Scientist: The target is an MD-2-related lipid-recognition domain-containing protein from Brachycera.

Target sequence: MFKLCVLISSLLLAMQLGKALEFQDCGSKTGKFTQVTLEGCDTTKAECVLRRNTNVSISIDFALAETASAVKTVVHGKILGIEMPFPLNNPNACLNSGLKCPLDKNEAYRYTATLPVLKSYPKVSVLVKWELQDQNSVDIVCVEIPAKIQ

Starting minibinder: SAMREFREFLKEVIKEVSKYLNEGKKDEAKEVVERKKEKIKEMVEKGGIPPKWKTLVRYLDENKDIDPMHFMLKVMELLLEEHQ

Predicted complex (target, then binder):
């Protein structure tokens, strides 16, 4: 009896693996992201949980097809179809982000940063749009991260 | 309805404020809020708007130097509560 319950639980767990966090491309032009990691996310859920009054680390693995002499980070939250800017303390991705500019084409890189989740933010589902832009403000990568602010 | 018109008006204000902030034009974003705040007050006072929106009017009256980001967050908070 208990062994059958364990087998049923394993089947339910396997069904749960079909619903995973999905990082959407939102307009990457000169590059492509291959992996996104957000601290505190459970990738087996449909949304990351961003707790207010905390800081959250993000990592983006990517490569680019064109050289980039500079990289800046732009972050927005999409709520009710409206993009609200989330300013970073350090939008210059060439500094303290794990990148050493200039970036060479056809090379792989890992970008890291911290996103402050302010206590003034509403408790809402949000699509976090994270852009790495080159010196011409052209998107190297654009990733949308489904999240819930808590 | 009066609330539907008000909601659509606020969404357009937020979109304009957000556009200027995305362009790094904080002063222009602030000017949008200043330009629209009297209309916001008029629409709330005219009637047919739930009383909780008077907290937005008080916020606008009590803050001489309105930060456009804080304004957007306040409006979004009230819109989300109304949506419930």
């Amino acid at each position: 009896m208990f062994k059958l319950c364990v087998l049923i639980s394993s089947l339910l767990l396997a069904m749960q693996l079909g619903k995973a966090l999905e990082f959407q491309d939102c307009g990457s032009k000169t590059g492509k992201f291959t992996q996104v990691t957000l601290e505190g996310c459970d990738t087996t859920k449909a949304e990351c949980v961003l707790r207010r009054n905390t800081n959250v680390s993000i990592s983006i693995d990517f490569a680019l097809a064109e050289t980039a002499s500079a990289v800046k980070t732009v972050v927005h939250g999409k709520i009710l179809g409206i993009e609200m800017p989330f300013p970073l303390n350090n939008p210059n991705a060439c500094l303290n982000s794990g990148l050493k500019c200039p970036l060479d084409k056809n090379e792989a890189y890992r970008y890291t940063a911290t996103l402050p989740v302010l206590k003034s933010y509403p408790k809402v589902s949000v699509l976090v749009k994270w852009e790495l832009q080159d010196q011409n403000s052209v998107d190297i990568v654009c990733v949308e991260i489904p999240a819930k602010i808590q | 309805s009066a609330m539907r018109e008000f909601r659509e008006f606020l969404k357009e204000v937020i979109k304009e404020v957000s556009k200027y902030l995305n362009e790094g034009k904080k002063d222009e974003a602030k000017e949008v809020v200043e330009r629209k705040k009297e209309k916001i007050k008029e629409m709330v006072e005219k009637g047919g708007i739930p009383p909780k929106w008077k907290t937005l009017v008080r916020y606008l009256d009590e803050n001489k130097d309105i930060d456009p980001m804080h304004f957007m967050l306040k409006v979004m908070e009230l819109l989300l509560e109304e949506h419930q």

All structures and binding outcomes here are computed predictions, not measurements.

What happens on changing the binder's leucine 80 to valine?

Colleague: Predicted binding is about the same, so the start remains the running best. The shorter side chain loses the target's Pro122 but still meets its Leu80 and Val124, which apparently suffices.

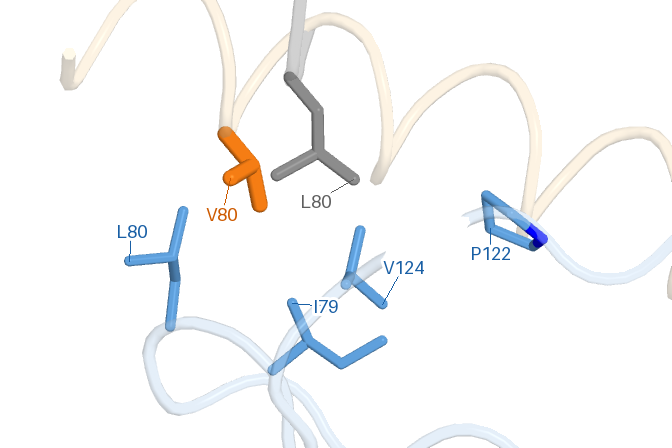
Leucine 80 to valine, with the old side chain gray, the new one orange, and target Leu80, Pro122 and Val124 blue. The close-ups each come from a single predicted structure, whose polar contacts are dashed; only those that persist from model to model count as bonds in the text.

Scientist: What about asparagine 22 to glutamate with glutamate 77 to leucine?

Colleague: That design is predicted to bind worse and is dropped. Binder Asn22 hydrogen-bonds to target His76 beforehand, while binder Glu77 has no steady partner. The variant cannot be placed reliably, so the cause is unclear.

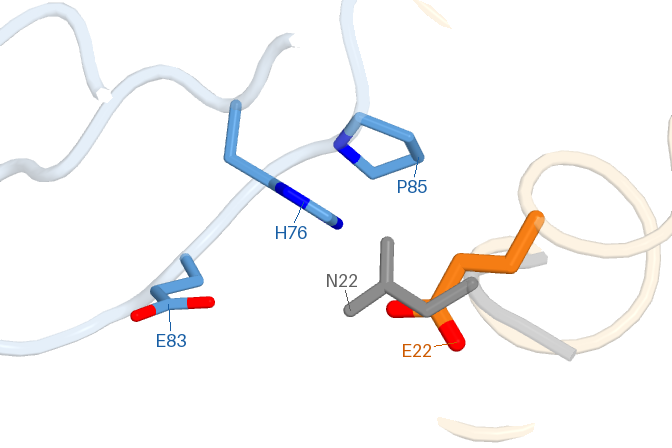
Asparagine 22 to glutamate, near target His76, Glu83 and Pro85.

Scientist: And lysine 11 to leucine with leucine 80 to glutamate?

Colleague: This is predicted to bind better and becomes the running best. Position 11 gives up a faint contact with target Ile82. Binder Glu80 still rests against target Val124 and adds a hydrogen bond to the backbone of neighboring Ser125, plausibly satisfying an exposed strand edge.

The binder also shifts: its Asn22 trades the bond to target His76 for one to the target's Glu83 backbone, and its Met69 and Leu73 reach target Met84 and Pro122, respectively. Neither mutation can take sole credit.

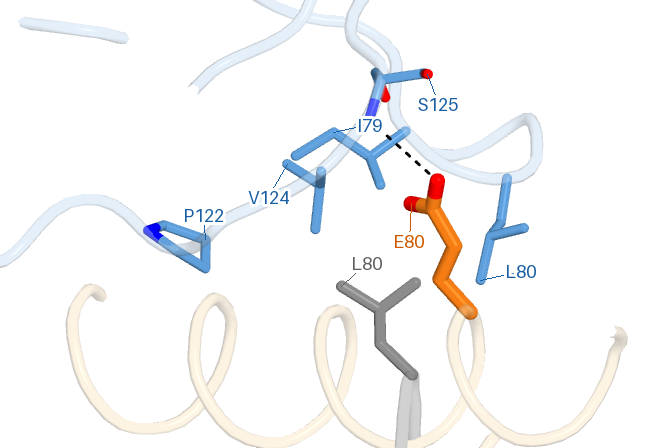
Leucine 80 to glutamate, with target Pro122, Val124 and Ser125.

Scientist: From there, how does glutamate 77 to leucine with glutamate 80 to leucine fare?

Colleague: It is predicted to bind far worse, so both glutamates stay. In the running best, they touch target Pro122 and Val124 and bond to the Ser125 backbone. Leucine side chains cannot hydrogen-bond, which may matter, but no dependable pose emerges to show it.

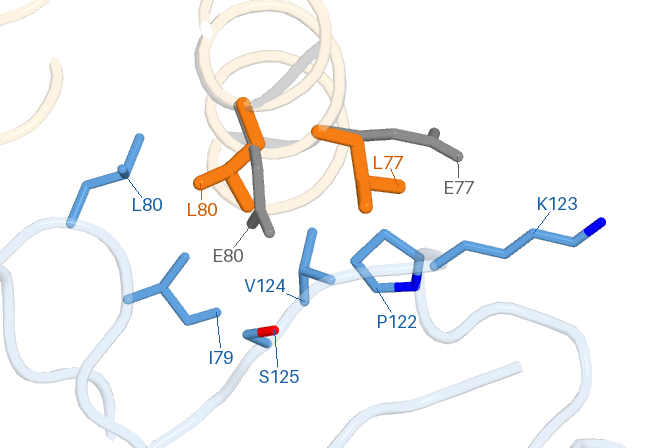
Glutamates 77 and 80 to leucine, overlaid on the earlier pose beside target Pro122, Val124 and Ser125.

Scientist: What does methionine 76 to tyrosine do?

Colleague: The design is predicted to bind worse, and methionine stays. Binder Met76 lies against target Ile79, Ile82 and Met84, whereas tyrosine misses Ile82. A flexible chain probably fits this hydrophobic patch better than a rigid ring.

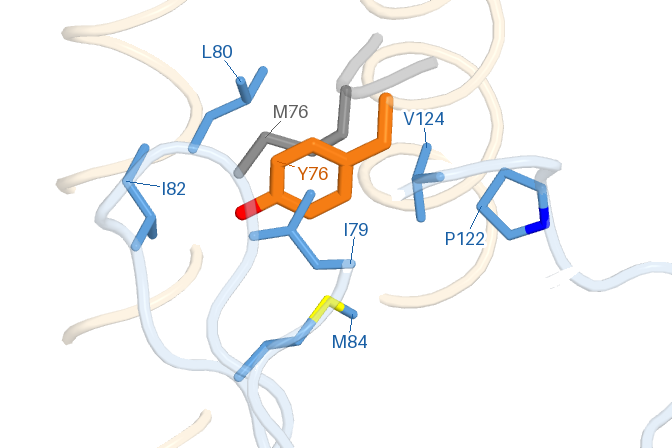
Methionine 76 to tyrosine, with target Ile79, Ile82 and Met84.

Scientist: How about leucine 21 to isoleucine plus asparagine 22 to phenylalanine?

Colleague: Predicted binding is far worse, and neither is kept. Binder Leu21 normally touches target Pro85, and binder Asn22 bonds to the target's Glu83 backbone. Phenylalanine's side chain cannot make that bond, though the new placement is too uncertain to interpret.

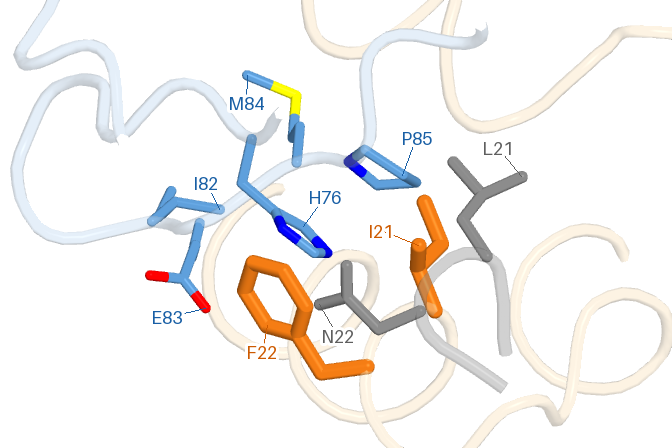
Leucine 21 to isoleucine and asparagine 22 to phenylalanine, near target Glu83 and Pro85.

Scientist: And lysine 15 to arginine?

Colleague: Predicted binding is essentially unchanged, so lysine remains. Both long, positively charged side chains lean on target Ile82.

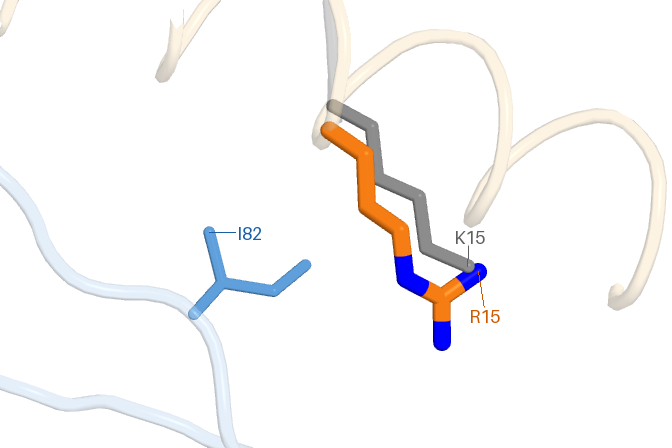
Lysine 15 to arginine, beside target Ile82.

Scientist: What comes of leucine 73 to glutamine with leucine 79 to isoleucine?

Colleague: The pair is predicted to bind worse and is set aside. Binder position 79 touches target Leu80 either way. Gln73 keeps target Pro122, but both it and binder Met69 lose target Met84, suggesting that a polar amide suits this greasy surface poorly.

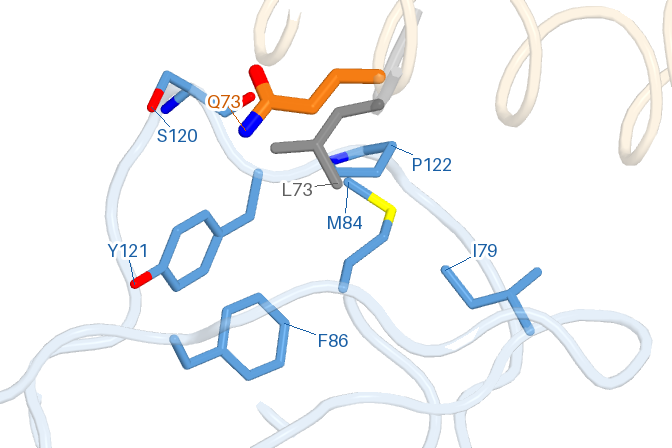
Leucine 73 to glutamine, with target Met84 and Pro122.

Scientist: And serine 18 to glutamate with methionine 69 to glutamine?

Colleague: It is predicted to bind worse, leaving the running best unchanged. Binder Ser18 only grazes target Ile82 and Glu83, while glutamate settles against the former and bonds to the latter's backbone. Binder Gln69 keeps target Met84 but exchanges packing against Pro85 and Phe86 for a bond to the Pro85 backbone. The new hydrogen bonds may not repay the cost of stripping water from polar groups.

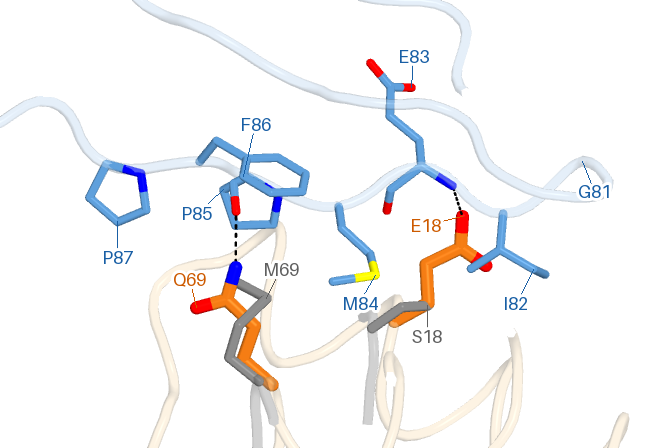
Serine 18 to glutamate and methionine 69 to glutamine, along target Ile82 through Phe86.

Scientist: What about leucine 73 to phenylalanine?

Colleague: This design is predicted to bind far better and becomes the running best. Leucine reaches target Met84 and Pro122; the ring keeps these and adds the target's Phe86, Ser120 and Tyr121. It seems to fill the space between two loops, with aromatic neighbors on either side. Binder Glu77 also gains packing and a backbone hydrogen bond with target Lys123, although binder Met69 loses target Pro85.

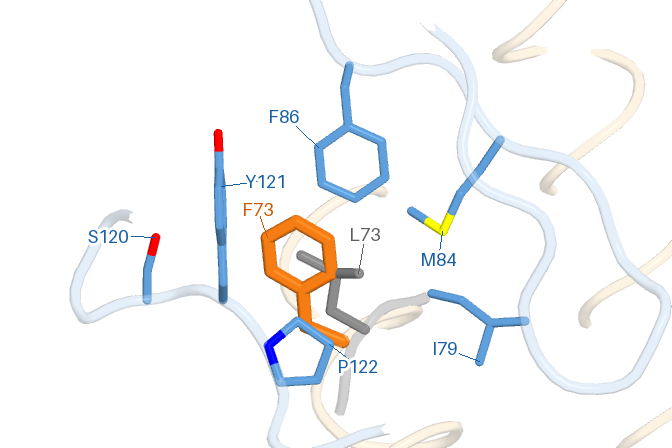
Leucine 73 to phenylalanine, among target Met84, Phe86, Ser120, Tyr121 and Pro122.

Scientist: How does lysine 15 to tyrosine with phenylalanine 73 to leucine compare?

Colleague: It is predicted to bind far worse and is discarded. Tyr15 loses lysine's light touch on target Ile82, and Leu73 retreats to target Met84 and Pro122. Given the preceding design, removing the Phe73 ring probably explains much of the decline.

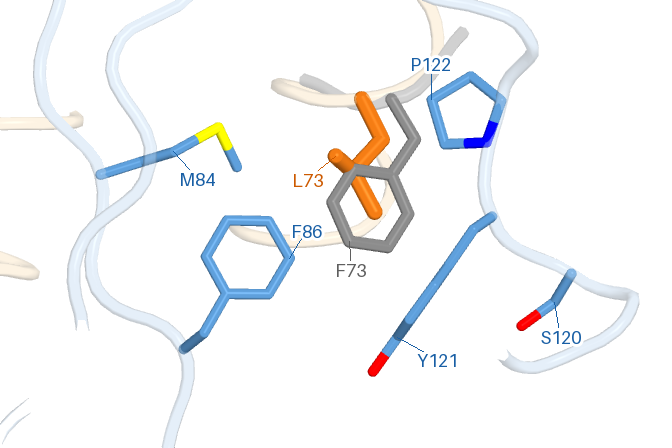
Phenylalanine 73 to leucine, with target Met84, Phe86, Tyr121 and Pro122.

Scientist: And serine 18 to alanine with methionine 69 to leucine?

Colleague: The result is predicted to bind better, so both join the running best. Ala18, like serine, only brushes target Ile82 and Glu83. Position 69 moves from target Met84 to Pro87, binder Met76 gains target Leu80, and binder Phe73 lets go of target Ser120. Nonpolar residues seem to suit these positions better than the earlier polar pair, though their separate effects are unknown.

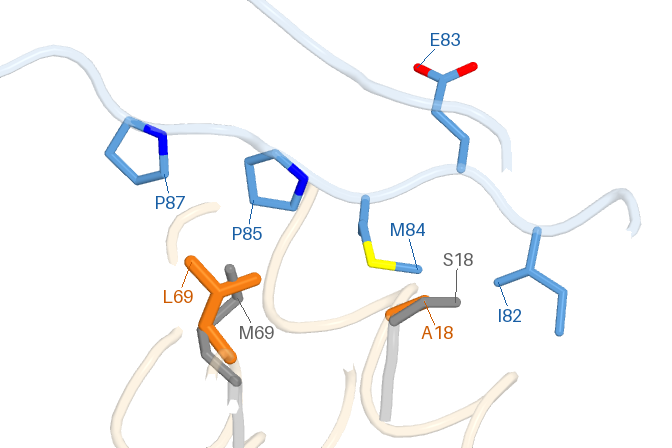
Serine 18 to alanine and methionine 69 to leucine, near target Ile82, Glu83, Met84 and Pro87.

Scientist: What follows from isoleucine 14 to valine with glutamate 77 to leucine?

Colleague: Binding is predicted to be far worse, so neither carries forward. Val14 still meets target Ile82. Leu77 touches target Lys123 but loses the bond to its backbone and the contact with adjacent Pro122, while binder Met76 loses target Met84. The missing hydrogen bond is a plausible contributor.

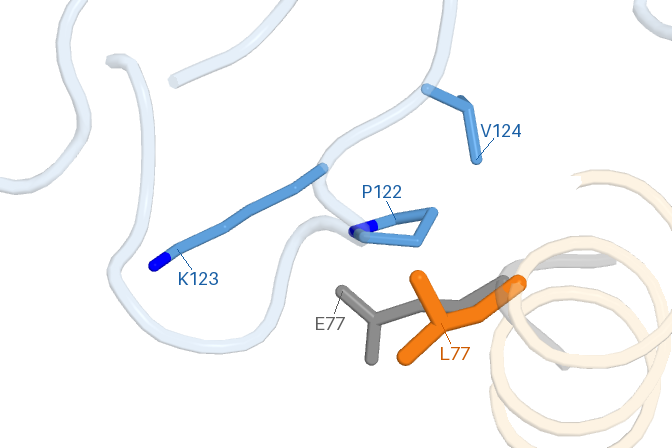
Glutamate 77 to leucine, beside target Pro122, Lys123 and Val124.

Scientist: How about asparagine 22 to lysine with valine 75 to arginine?

Colleague: That is predicted to bind far worse, and the running best stands. Lys22 replaces the backbone bond to target Glu83 with a salt bridge to that residue, perhaps a poor trade if exposed to water. Position 75 has no stable target contact either way, and binder His83 loses target Leu80. These changes don't clearly explain so large a drop.

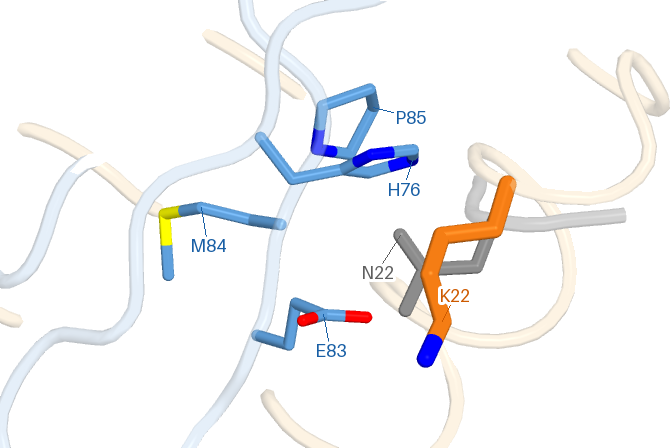
Asparagine 22 to lysine, with target His76 and Glu83.

Scientist: And phenylalanine 73 to asparagine with histidine 83 to alanine?

Colleague: This design is predicted to bind far worse and is dropped. Asn73 keeps target Pro122 and bonds to the target's Ser120 backbone, but gives up its Met84, Phe86 and Tyr121. Binder Ala83 and Met76 both lose target Leu80. Reduced hydrophobic contact is the likely cost.

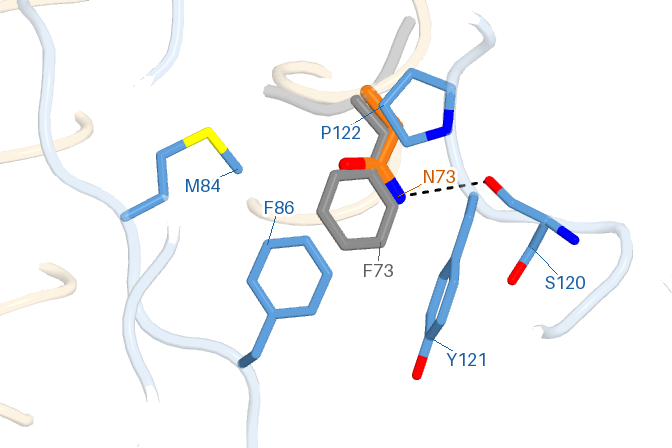
Phenylalanine 73 to asparagine, among target Met84, Phe86, Ser120 and Pro122.

Scientist: What if phenylalanine 73 to asparagine comes with methionine 76 to isoleucine?

Colleague: Again the design is predicted to bind far worse, and neither is kept. Asn73 touches only target Pro122. Ile76 gains target Pro122 and Val124 but, like binder His83, loses target Leu80. Binder Glu80 also loses its bond to target Ser125. The new packing apparently cannot offset the losses.

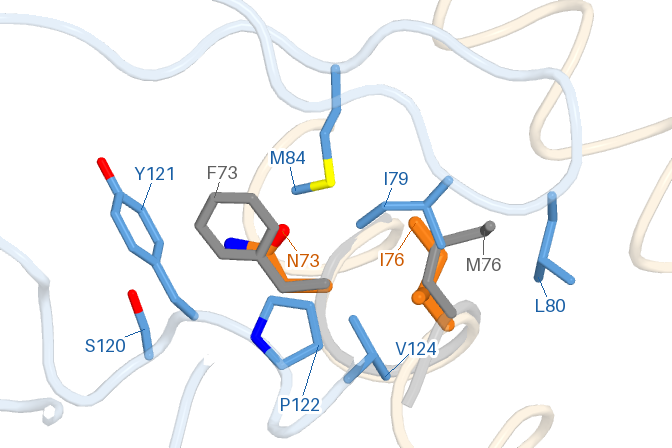
Phenylalanine 73 to asparagine and methionine 76 to isoleucine, with target Leu80, Met84, Pro122 and Val124.

Scientist: And leucine 69 to glutamine with phenylalanine 73 to isoleucine?

Colleague: Predicted binding is far worse, so the running best holds. Gln69 leaves target Pro87 for Met84 and a bond to the Pro85 backbone. Ile73 retains only target Pro122, and binder Met76 and His83 lose target Leu80. Being hydrophobic may not be enough at position 73 without the ring's reach.

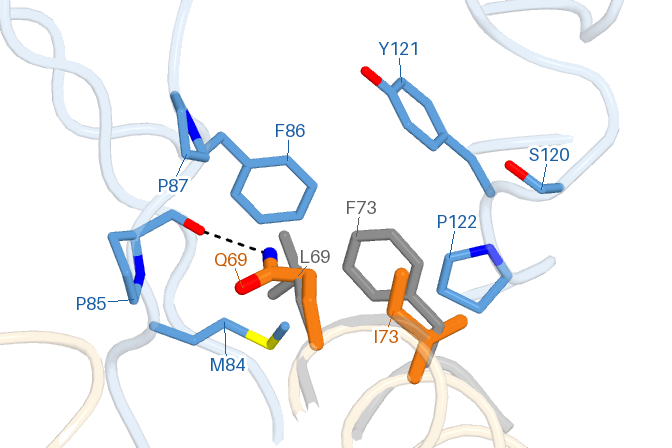
Leucine 69 to glutamine and phenylalanine 73 to isoleucine, near target Met84, Pro85, Pro87 and Pro122.

Scientist: Which design is best overall?

Colleague: The one combining lysine 11 to leucine, serine 18 to alanine, methionine 69 to leucine, leucine 73 to phenylalanine and leucine 80 to glutamate. It is predicted to bind far better than the start, with a confidently modelled interface.

Final sequence: SAMREFREFLLEVIKEVAKYLNEGKKDEAKEVVERKKEKIKEMVEKGGIPPKWKTLVRYLDENKDIDPLHFMFKVMELLEEEHQ

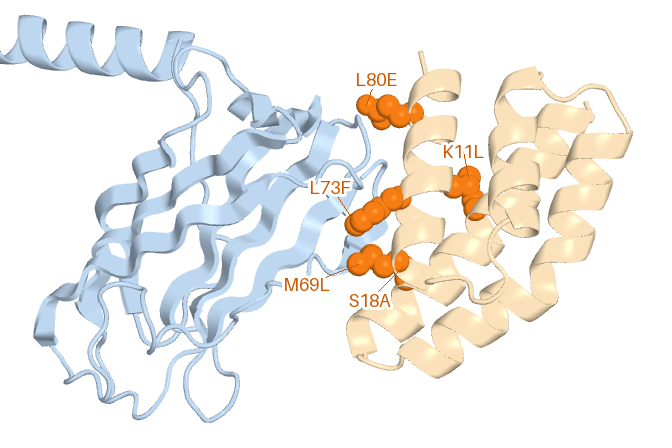
The final complex, with the target pale blue, the binder pale orange and side chains that differ from the start as orange spheres.

Scientist: What does this target want from a binder?

Colleague: The predictions favor a hydrophobic center on the binder's fourth helix. The clearest case is aromatic Phe73, spanning target Met84, Phe86, Tyr121 and Pro122. Flexible binder Met76 covers target Ile79, Leu80 and Met84. Around them, binder Leu69, Met72 and His83, with Ile14 and Leu21 from the first helix, meet further nonpolar surface.

They also favor polar side chains that bond to the target's backbone: binder Asn22 to Glu83, Glu77 to Lys123, and Glu80 to Ser125, although that evidence comes from paired mutations.

On the binder, the predictions argue against smaller or polar residues at 73 and tyrosine at 76. Less certainly, because these never appear alone, they disfavor glutamine at 69, leucine at 77 and replacing Asn22.